Client: Which surface of the target does this nanobody cover?

Consultant: It covers a stretch of strand on a MoaF-like domain-containing protein from Burkholderiales, along with neighbouring loops, one charged and one largely nonpolar. The structures are modelled, and every effect on binding is a computed judgement of the interface, not a measurement.

Client: The target is: MRADQSISNATQYPIGLAFDVTFKEFSVRLTVLASDRLRFDIAEGPFAKTEEVIVAVSLIRPGVFLVSWVEHSGATVVHVEDFSKGTLYSHATLPGGTFLRMEGAINLVN

The starting nanobody, numbered sequentially, is: DVQLQASGGGSVQAGGSLRLSCVASQNIFRNGFNGWYRQVPGSQRERVALIVGDHAYYAGSVEGRFTISRDNAKNSIYLQMNNLKPEDSAVYYCRASLNDDYWGQGTQVTVSS

Folding the sequences together gives this model.
């Protein structure tokens, strides 16, 4: 599969990119607004909301980014966003201590 | 190995109430997507209610009538079902979703008009 070759080898977090992640329990749209800023949009389900967050981003290797943030609720989120495999790993700790470990498929938005 | 035991089903007249319980053999409900699903023969199992952390979410057909809750000290989740309708008749299954899915054995709810 060659559809995502440029993002699959990216060395900088790609500003302007929008992508969907399908987890087992819900889906989210992520939009890269700046090198340190994301918007996430969850249309339905227990976490339905839109929020802009300040992120820390590290390059793990070309096409693979470690991205983390704290939400207004106090929830903390760590992503490994593997555009080379099309897989996103999300670990989130909610207020109150609930710890979620999720894996989802990445789908680029046209 | 994690086991889920569902109970509280039964027969009730329309407008009545039932409370379903699901007890896990381990403390599994704290960190997962947990919920109640129902199935009518010949149909796919449908999600009725979901609880994760302090967040609850309901199917539109039951919103306002059903309430999901979790008691981590008792390793349990519950479904309070009020104003029951014949359309609510189904086998109800509890679920805990972590790395894997864990399902209860089901409990029958039958609502007569």
């Amino acid at each position: 599969m060659r559809a995502d070759q440029s993002i699959s080898n990216a060395t900088q977090y790609p500003i302007g990119l929008a992508f969907d992640v399908t987890f087992k329990e819900f889906s989210v749209r992520l939009t890269v607004l700046a090198s340190d800023r994301l918007r996430f949009d969850i249309a339905e389900g227990p976490f339905a909301k839109t929020e802009e967050v300040i992120v820390a981003v590290s390059l793990i290797r070309p096409g693979v980014f470690l991205v983390s943030w704290v939400e207004h609720s106090g929830a903390t989120v760590v992503h490994v966003e593997d555009f080379s495999k099309g897989t996103l790993y999300s670990h989130a700790t909610l207020p109150g201590g609930t710890f979620l470990r999720m894996e989802g498929a990445i789908n680029l938005v046209n | 190995d994690v086991q889920l035991q569902a109970s509280g089903g039964g027969s009730v007249q329309a407008g009545g109430s039932l409370r379903l319980s699901c007890v896990a053999s381990q403390n599994i409900f704290r960190n997962g997507f947990n919920g109640w699903y129902r199935q009518v023969p010949g149909s796919q199992r449908e999600r009725v209610a979901l609880i994760v952390g302090d967040h609850a979410y309901y199917a539109g057909s039951v919103e306002g009538r059903f309430t999901i809750s979790r008691d981590n000290a008792k390793n349990s989740i519950y479904l309070q079902m009020n104003n029951l309708k014949p359309e609510d008749s189904a086998v109800y299954y509890c679920r805990a979703s972590l790395n894997d899915d864990y399902w209860g054995q089901g409990t029958q709810v039958t609502v007569s008009s």

What happens with N31L in CDR1 and V52A in CDR2 together?

Consultant: Predicted affinity decreases sharply. The binder's Asn31 hydrogen-bonds to the backbone of target Phe99, and its Val52 touches Pro46, Phe47 and Leu100. Leucine cannot make that side-chain bond and alanine fills less space. No reliable pose emerges, and either substitution could be responsible.

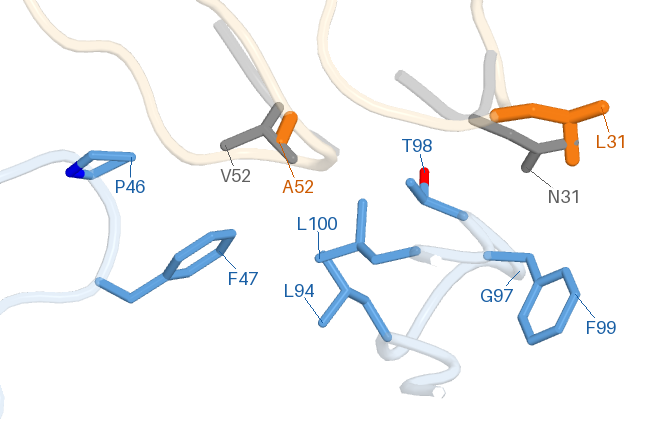
N31L and V52A near target Pro46, Phe47, Phe99 and Leu100, with old side chains gray, new ones orange and target residues blue. These views use one predicted model apiece and draw its polar contacts as dashes; the description keeps to bonds found in a majority of the models.

Client: What about R30P in CDR1?

Consultant: The prediction hardly moves. Proline keeps the backbone hydrogen bond to target Thr98, so the arginine side chain seems dispensable. The starting design remains the running best.

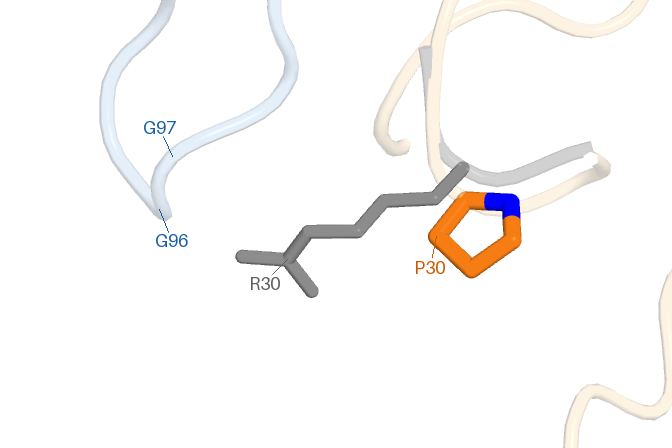
R30P beside target Gly96 and Gly97.

Client: And D101T in CDR3?

Consultant: Predicted affinity holds steady. A hydrogen bond replaces the salt bridge to target Lys24, suggesting that a charge is optional here. We keep aspartate.

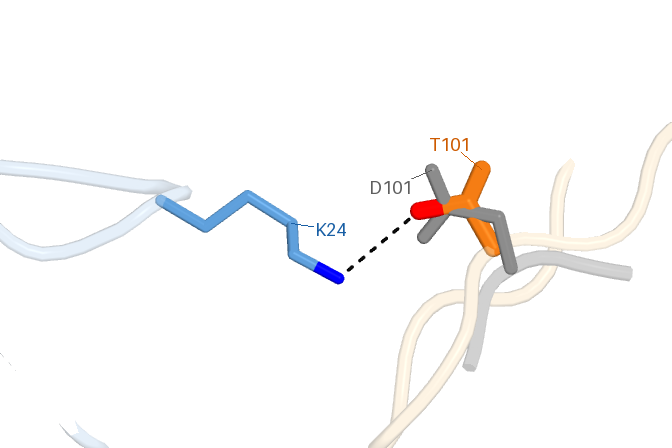
D101T beside target Lys24.

Client: How does Y57L in CDR2 fare?

Consultant: It comes out level in the prediction and is not kept. Leucine lies against target Gly45 and Pro46 just as tyrosine does, so that contact needs no ring.

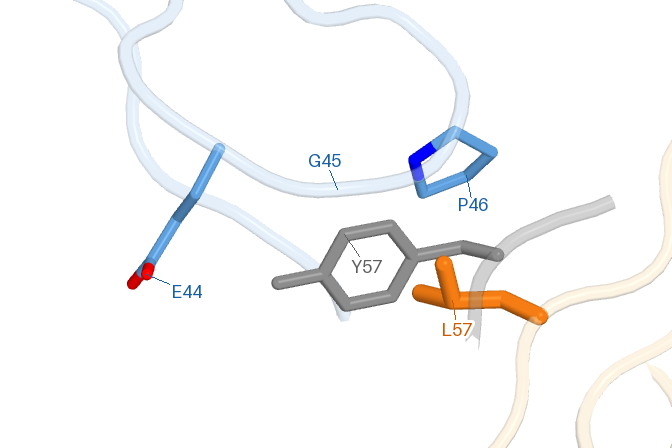
Y57L with target Glu44, Gly45 and Pro46.

Client: What does H55I, also in CDR2, do?

Consultant: The modelled interface improves, making this the running best. Isoleucine gives up histidine's hydrogen bond to the backbone of target Pro46 but still rests against Pro46 and Phe47. A nonpolar side chain probably suits those two rings better.

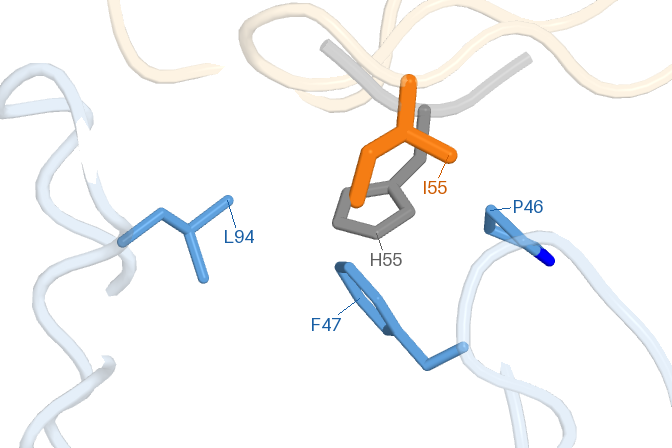
H55I with target Pro46, Phe47 and Leu94.

Client: With Ile55 in place, what about Y57M?

Consultant: It is predicted to diminish binding, so it is dropped. Methionine touches target Pro46 and Phe47 instead of Gly45 and Pro46. The binder gains contacts along the strand, but its Phe33 loses Phe26 and its Leu50 loses Pro46, so the shift may cost more than it brings.

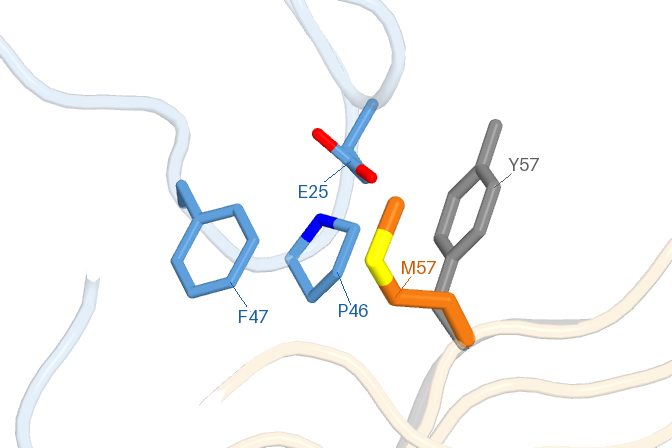
Y57M near target Glu25, Pro46 and Phe47, with the old binder superimposed on the new pose.

Client: And S97R in CDR3?

Consultant: Predicted affinity is about the same, and serine stays. Serine hydrogen-bonds to target Lys24 and Glu25. Arginine forms a salt bridge with Glu25 and reaches the backbone of Arg101, but sits near positive Lys24, while the binder's Arg95 loses its own bridge to Glu25. These effects may cancel.

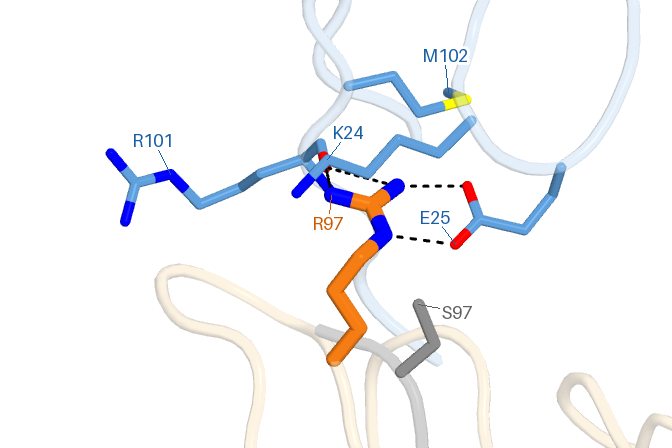
S97R among target Lys24, Glu25, Arg101 and Met102.

Client: What comes of pairing N31R with R95F in CDR3?

Consultant: The modelled interface deteriorates badly. Arg31 only grazes target Thr98 and Phe99, without asparagine's hydrogen bond, and Phe95 brushes Glu25 without a salt bridge. Two polar links disappear together, so their costs cannot be separated.

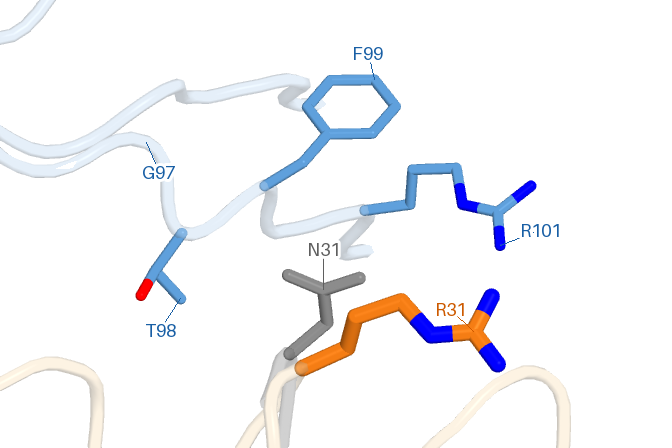
N31R beside target Gly97, Thr98, Phe99 and Arg101.

Client: How about F33V in CDR1?

Consultant: It comes out far behind in the prediction. The binder's Phe33 spans target Glu25, Phe26, Phe47, Leu100 and Met102, while valine reaches only Glu25 and Phe47. It is probably too small for this mostly hydrophobic hollow. The binder's Ile55 also loses Phe47.

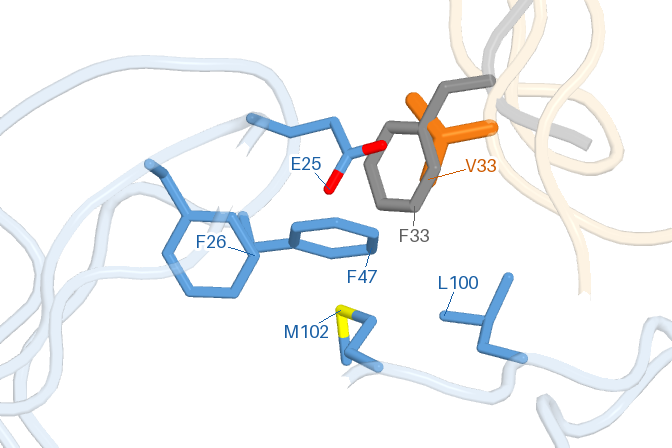
F33V with target Glu25, Phe26, Phe47, Leu100 and Met102.

Client: What does Y57E give?

Consultant: Predicted affinity increases, and Glu57 joins Ile55 in the running best. Like tyrosine, glutamate lies against target Gly45 and Pro46. A backbone hydrogen bond appears elsewhere, between binder Asp100 and target Lys24, but the local contacts do not explain the gain.

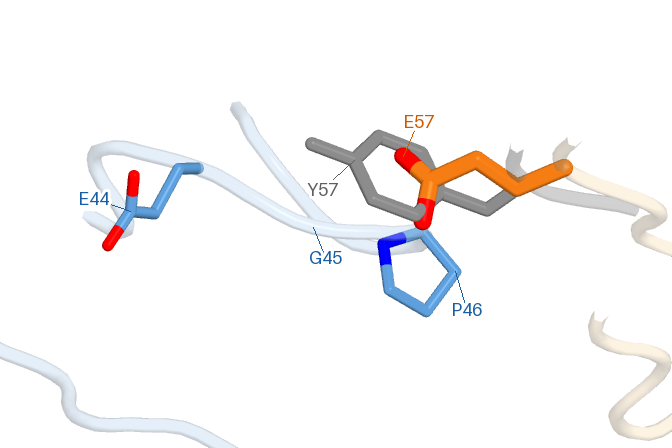
Y57E with target Glu44, Gly45 and Pro46.

Client: And F33Y together with N99Q in CDR3?

Consultant: The pair is predicted to diminish binding and is set aside. Gln99 retains asparagine's backbone hydrogen bond to target Lys24, while Tyr33 keeps phenylalanine's contacts except Met102. The hydroxyl may suit the hollow poorly, though this round cannot isolate it.

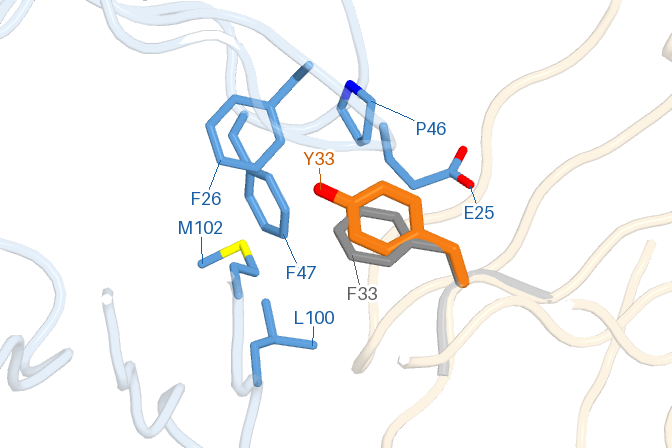
F33Y with target Glu25, Phe26, Phe47, Leu100 and Met102.

Client: What about F29L in CDR1?

Consultant: The modelled interface deteriorates. Neither side chain touches the target consistently, though the bond from binder Asp100 to Lys24 goes. Phe29 may support the loop's shape, but the contacts leave that open. It stays.

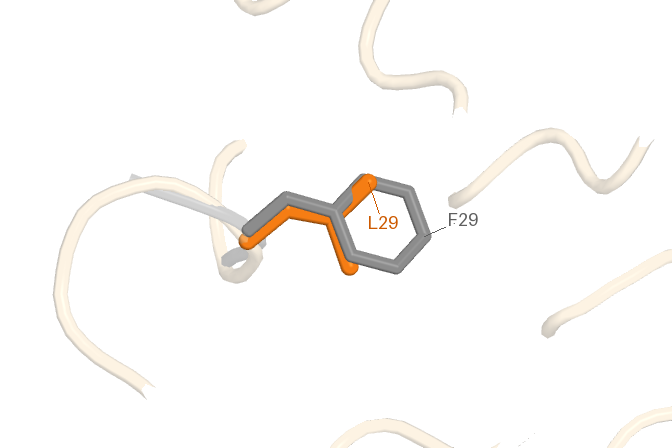
F29L, with no target residue near enough to show.

Client: How does R95P fare?

Consultant: Predicted affinity decreases steeply. Proline loses the salt bridge to target Glu25 and makes no lasting contact. The binder's Ser97 also loses its bonds to Lys24 and Glu25, and its Asp101 the bridge to Lys24. Both the missing charge and a distorted backbone could contribute.

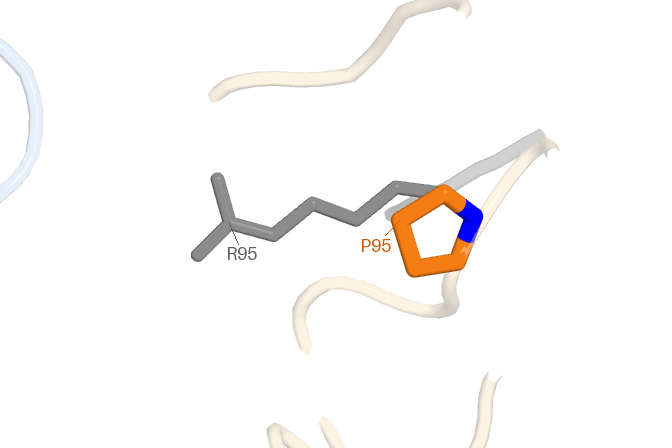
R95P, with the old binder superimposed on the new pose and no target residue near enough to show.

Client: And G53R in CDR2?

Consultant: It falls far behind in the prediction. Glycine just skims target Leu94 and Thr98, and with arginine the binder finds no dependable placement. There may be too little room for it.

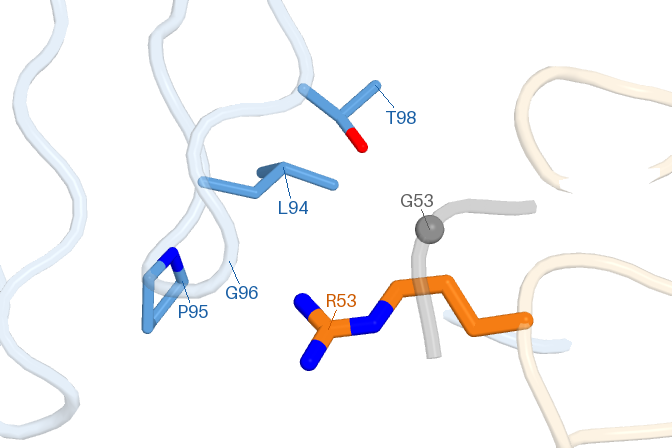
G53R near target Leu94, Pro95, Gly96 and Thr98.

Client: What happens with G32M in CDR1 plus D101E?

Consultant: Together they are predicted to boost binding, and both enter the running best. Met32 lightly touches target Leu100, where glycine had no stable contact. Glu101 leans on Lys24, giving up aspartate's salt bridge but also its closeness to negative Glu25. Several hydrogen bonds to Lys24 go, while the binder's Leu98 settles against target Leu100, Arg101 and Met102. That packing may explain the gain, but neither substitution can be credited alone.

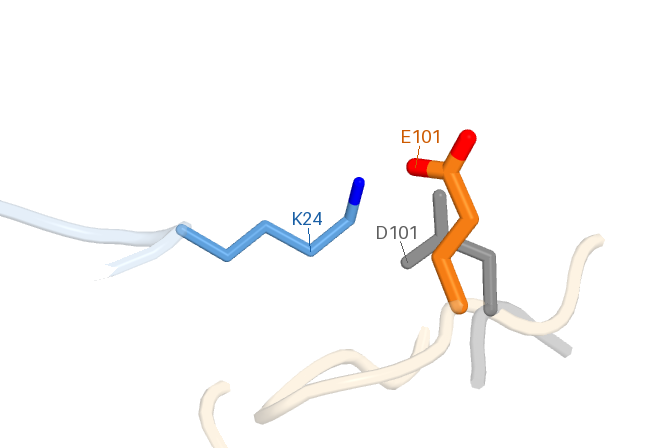
D101E beside target Lys24.

Client: On that design, what does F33H do?

Consultant: Predicted affinity decreases, so phenylalanine stays. Histidine holds target Glu25 and Phe26 but loses Phe47 and Leu100. As with valine, a smaller side chain seems to leave the hollow underfilled, and this one is polar too.

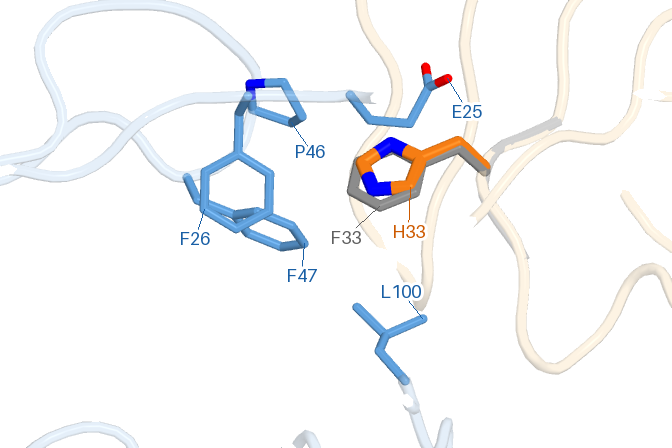
F33H with target Glu25, Phe26, Phe47 and Leu100.

Client: And L50I in CDR2?

Consultant: The modelled interface is about as good as before, and leucine is retained. Both isomers touch target Pro46, while the binder's Phe33 trades Leu100 for Pro46.

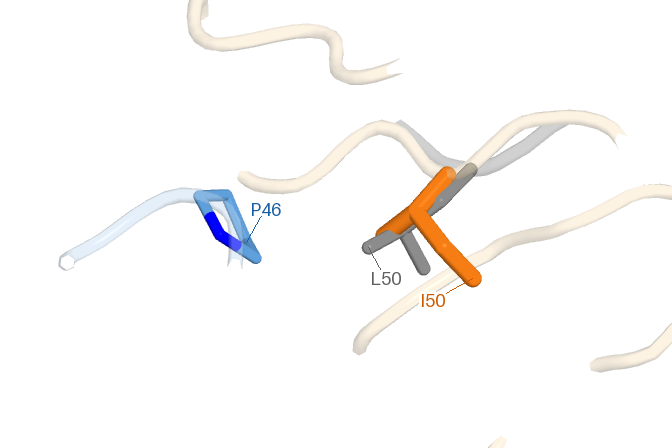
L50I beside target Pro46.

Client: What about G53P?

Consultant: It is predicted to diminish binding greatly. Proline sits more firmly against target Leu94 and Thr98 than glycine does, but the binder's Phe33 and Val52 both lose Leu100. Taken with arginine, this suggests the position needs glycine's small size or backbone freedom.

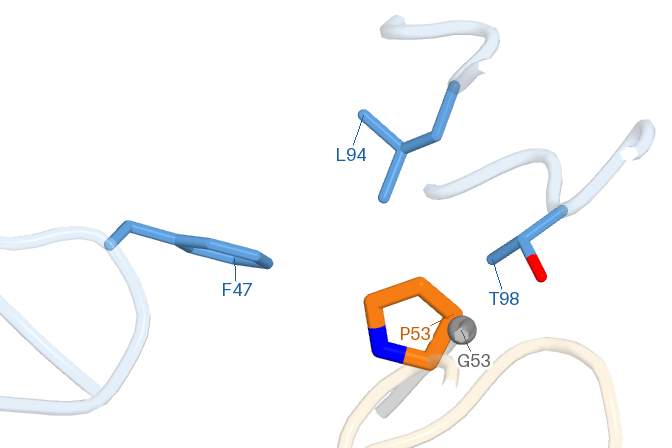
G53P with target Phe47, Leu94 and Thr98.

Client: Which design is best overall?

Consultant: The one carrying G32M, H55I, Y57E and D101E comes out far ahead of the start in the prediction, with a confidently modelled interface.

Its sequence is: DVQLQASGGGSVQAGGSLRLSCVASQNIFRNMFNGWYRQVPGSQRERVALIVGDIAEYAGSVEGRFTISRDNAKNSIYLQMNNLKPEDSAVYYCRASLNDEYWGQGTQVTVSS

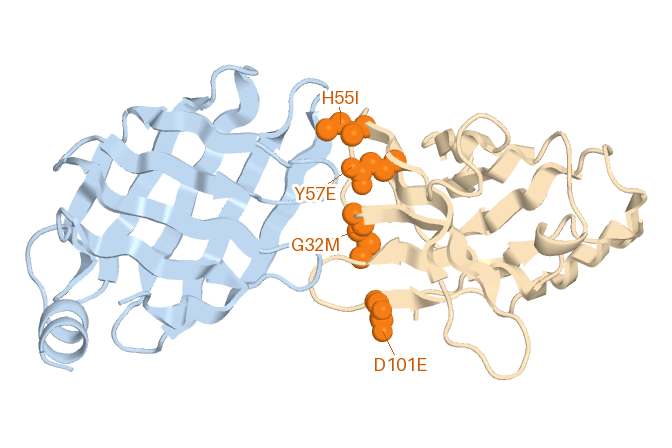
The final complex, with the target pale blue, the binder pale orange and side chains differing from the start as orange spheres.

Client: So what does this target want from a binder?

Consultant: The predictions favor nonpolar cover over target Phe26, Pro46, Phe47 and Leu100, with phenylalanine at binder position 33 and aliphatic side chains at 50, 52 and 55. Along the target's strand, the best design hydrogen-bonds through Asn31, Asn99 and the backbone of Arg30, and packs through Leu98, though the roles of Asn31 and Val52 are tested only in pairs. At the charged loop, the predictions favor Arg95 facing target Glu25, supported by Ser97, while a salt bridge to Lys24 appears optional. They also favor Glu57, and Met32 together with Glu101.

They argue against shrinking Phe33, replacing Gly53, swapping Phe29 for leucine, or placing methionine at 57 or proline at 95. Added contacts do not guarantee better predicted binding, especially when they displace existing ones.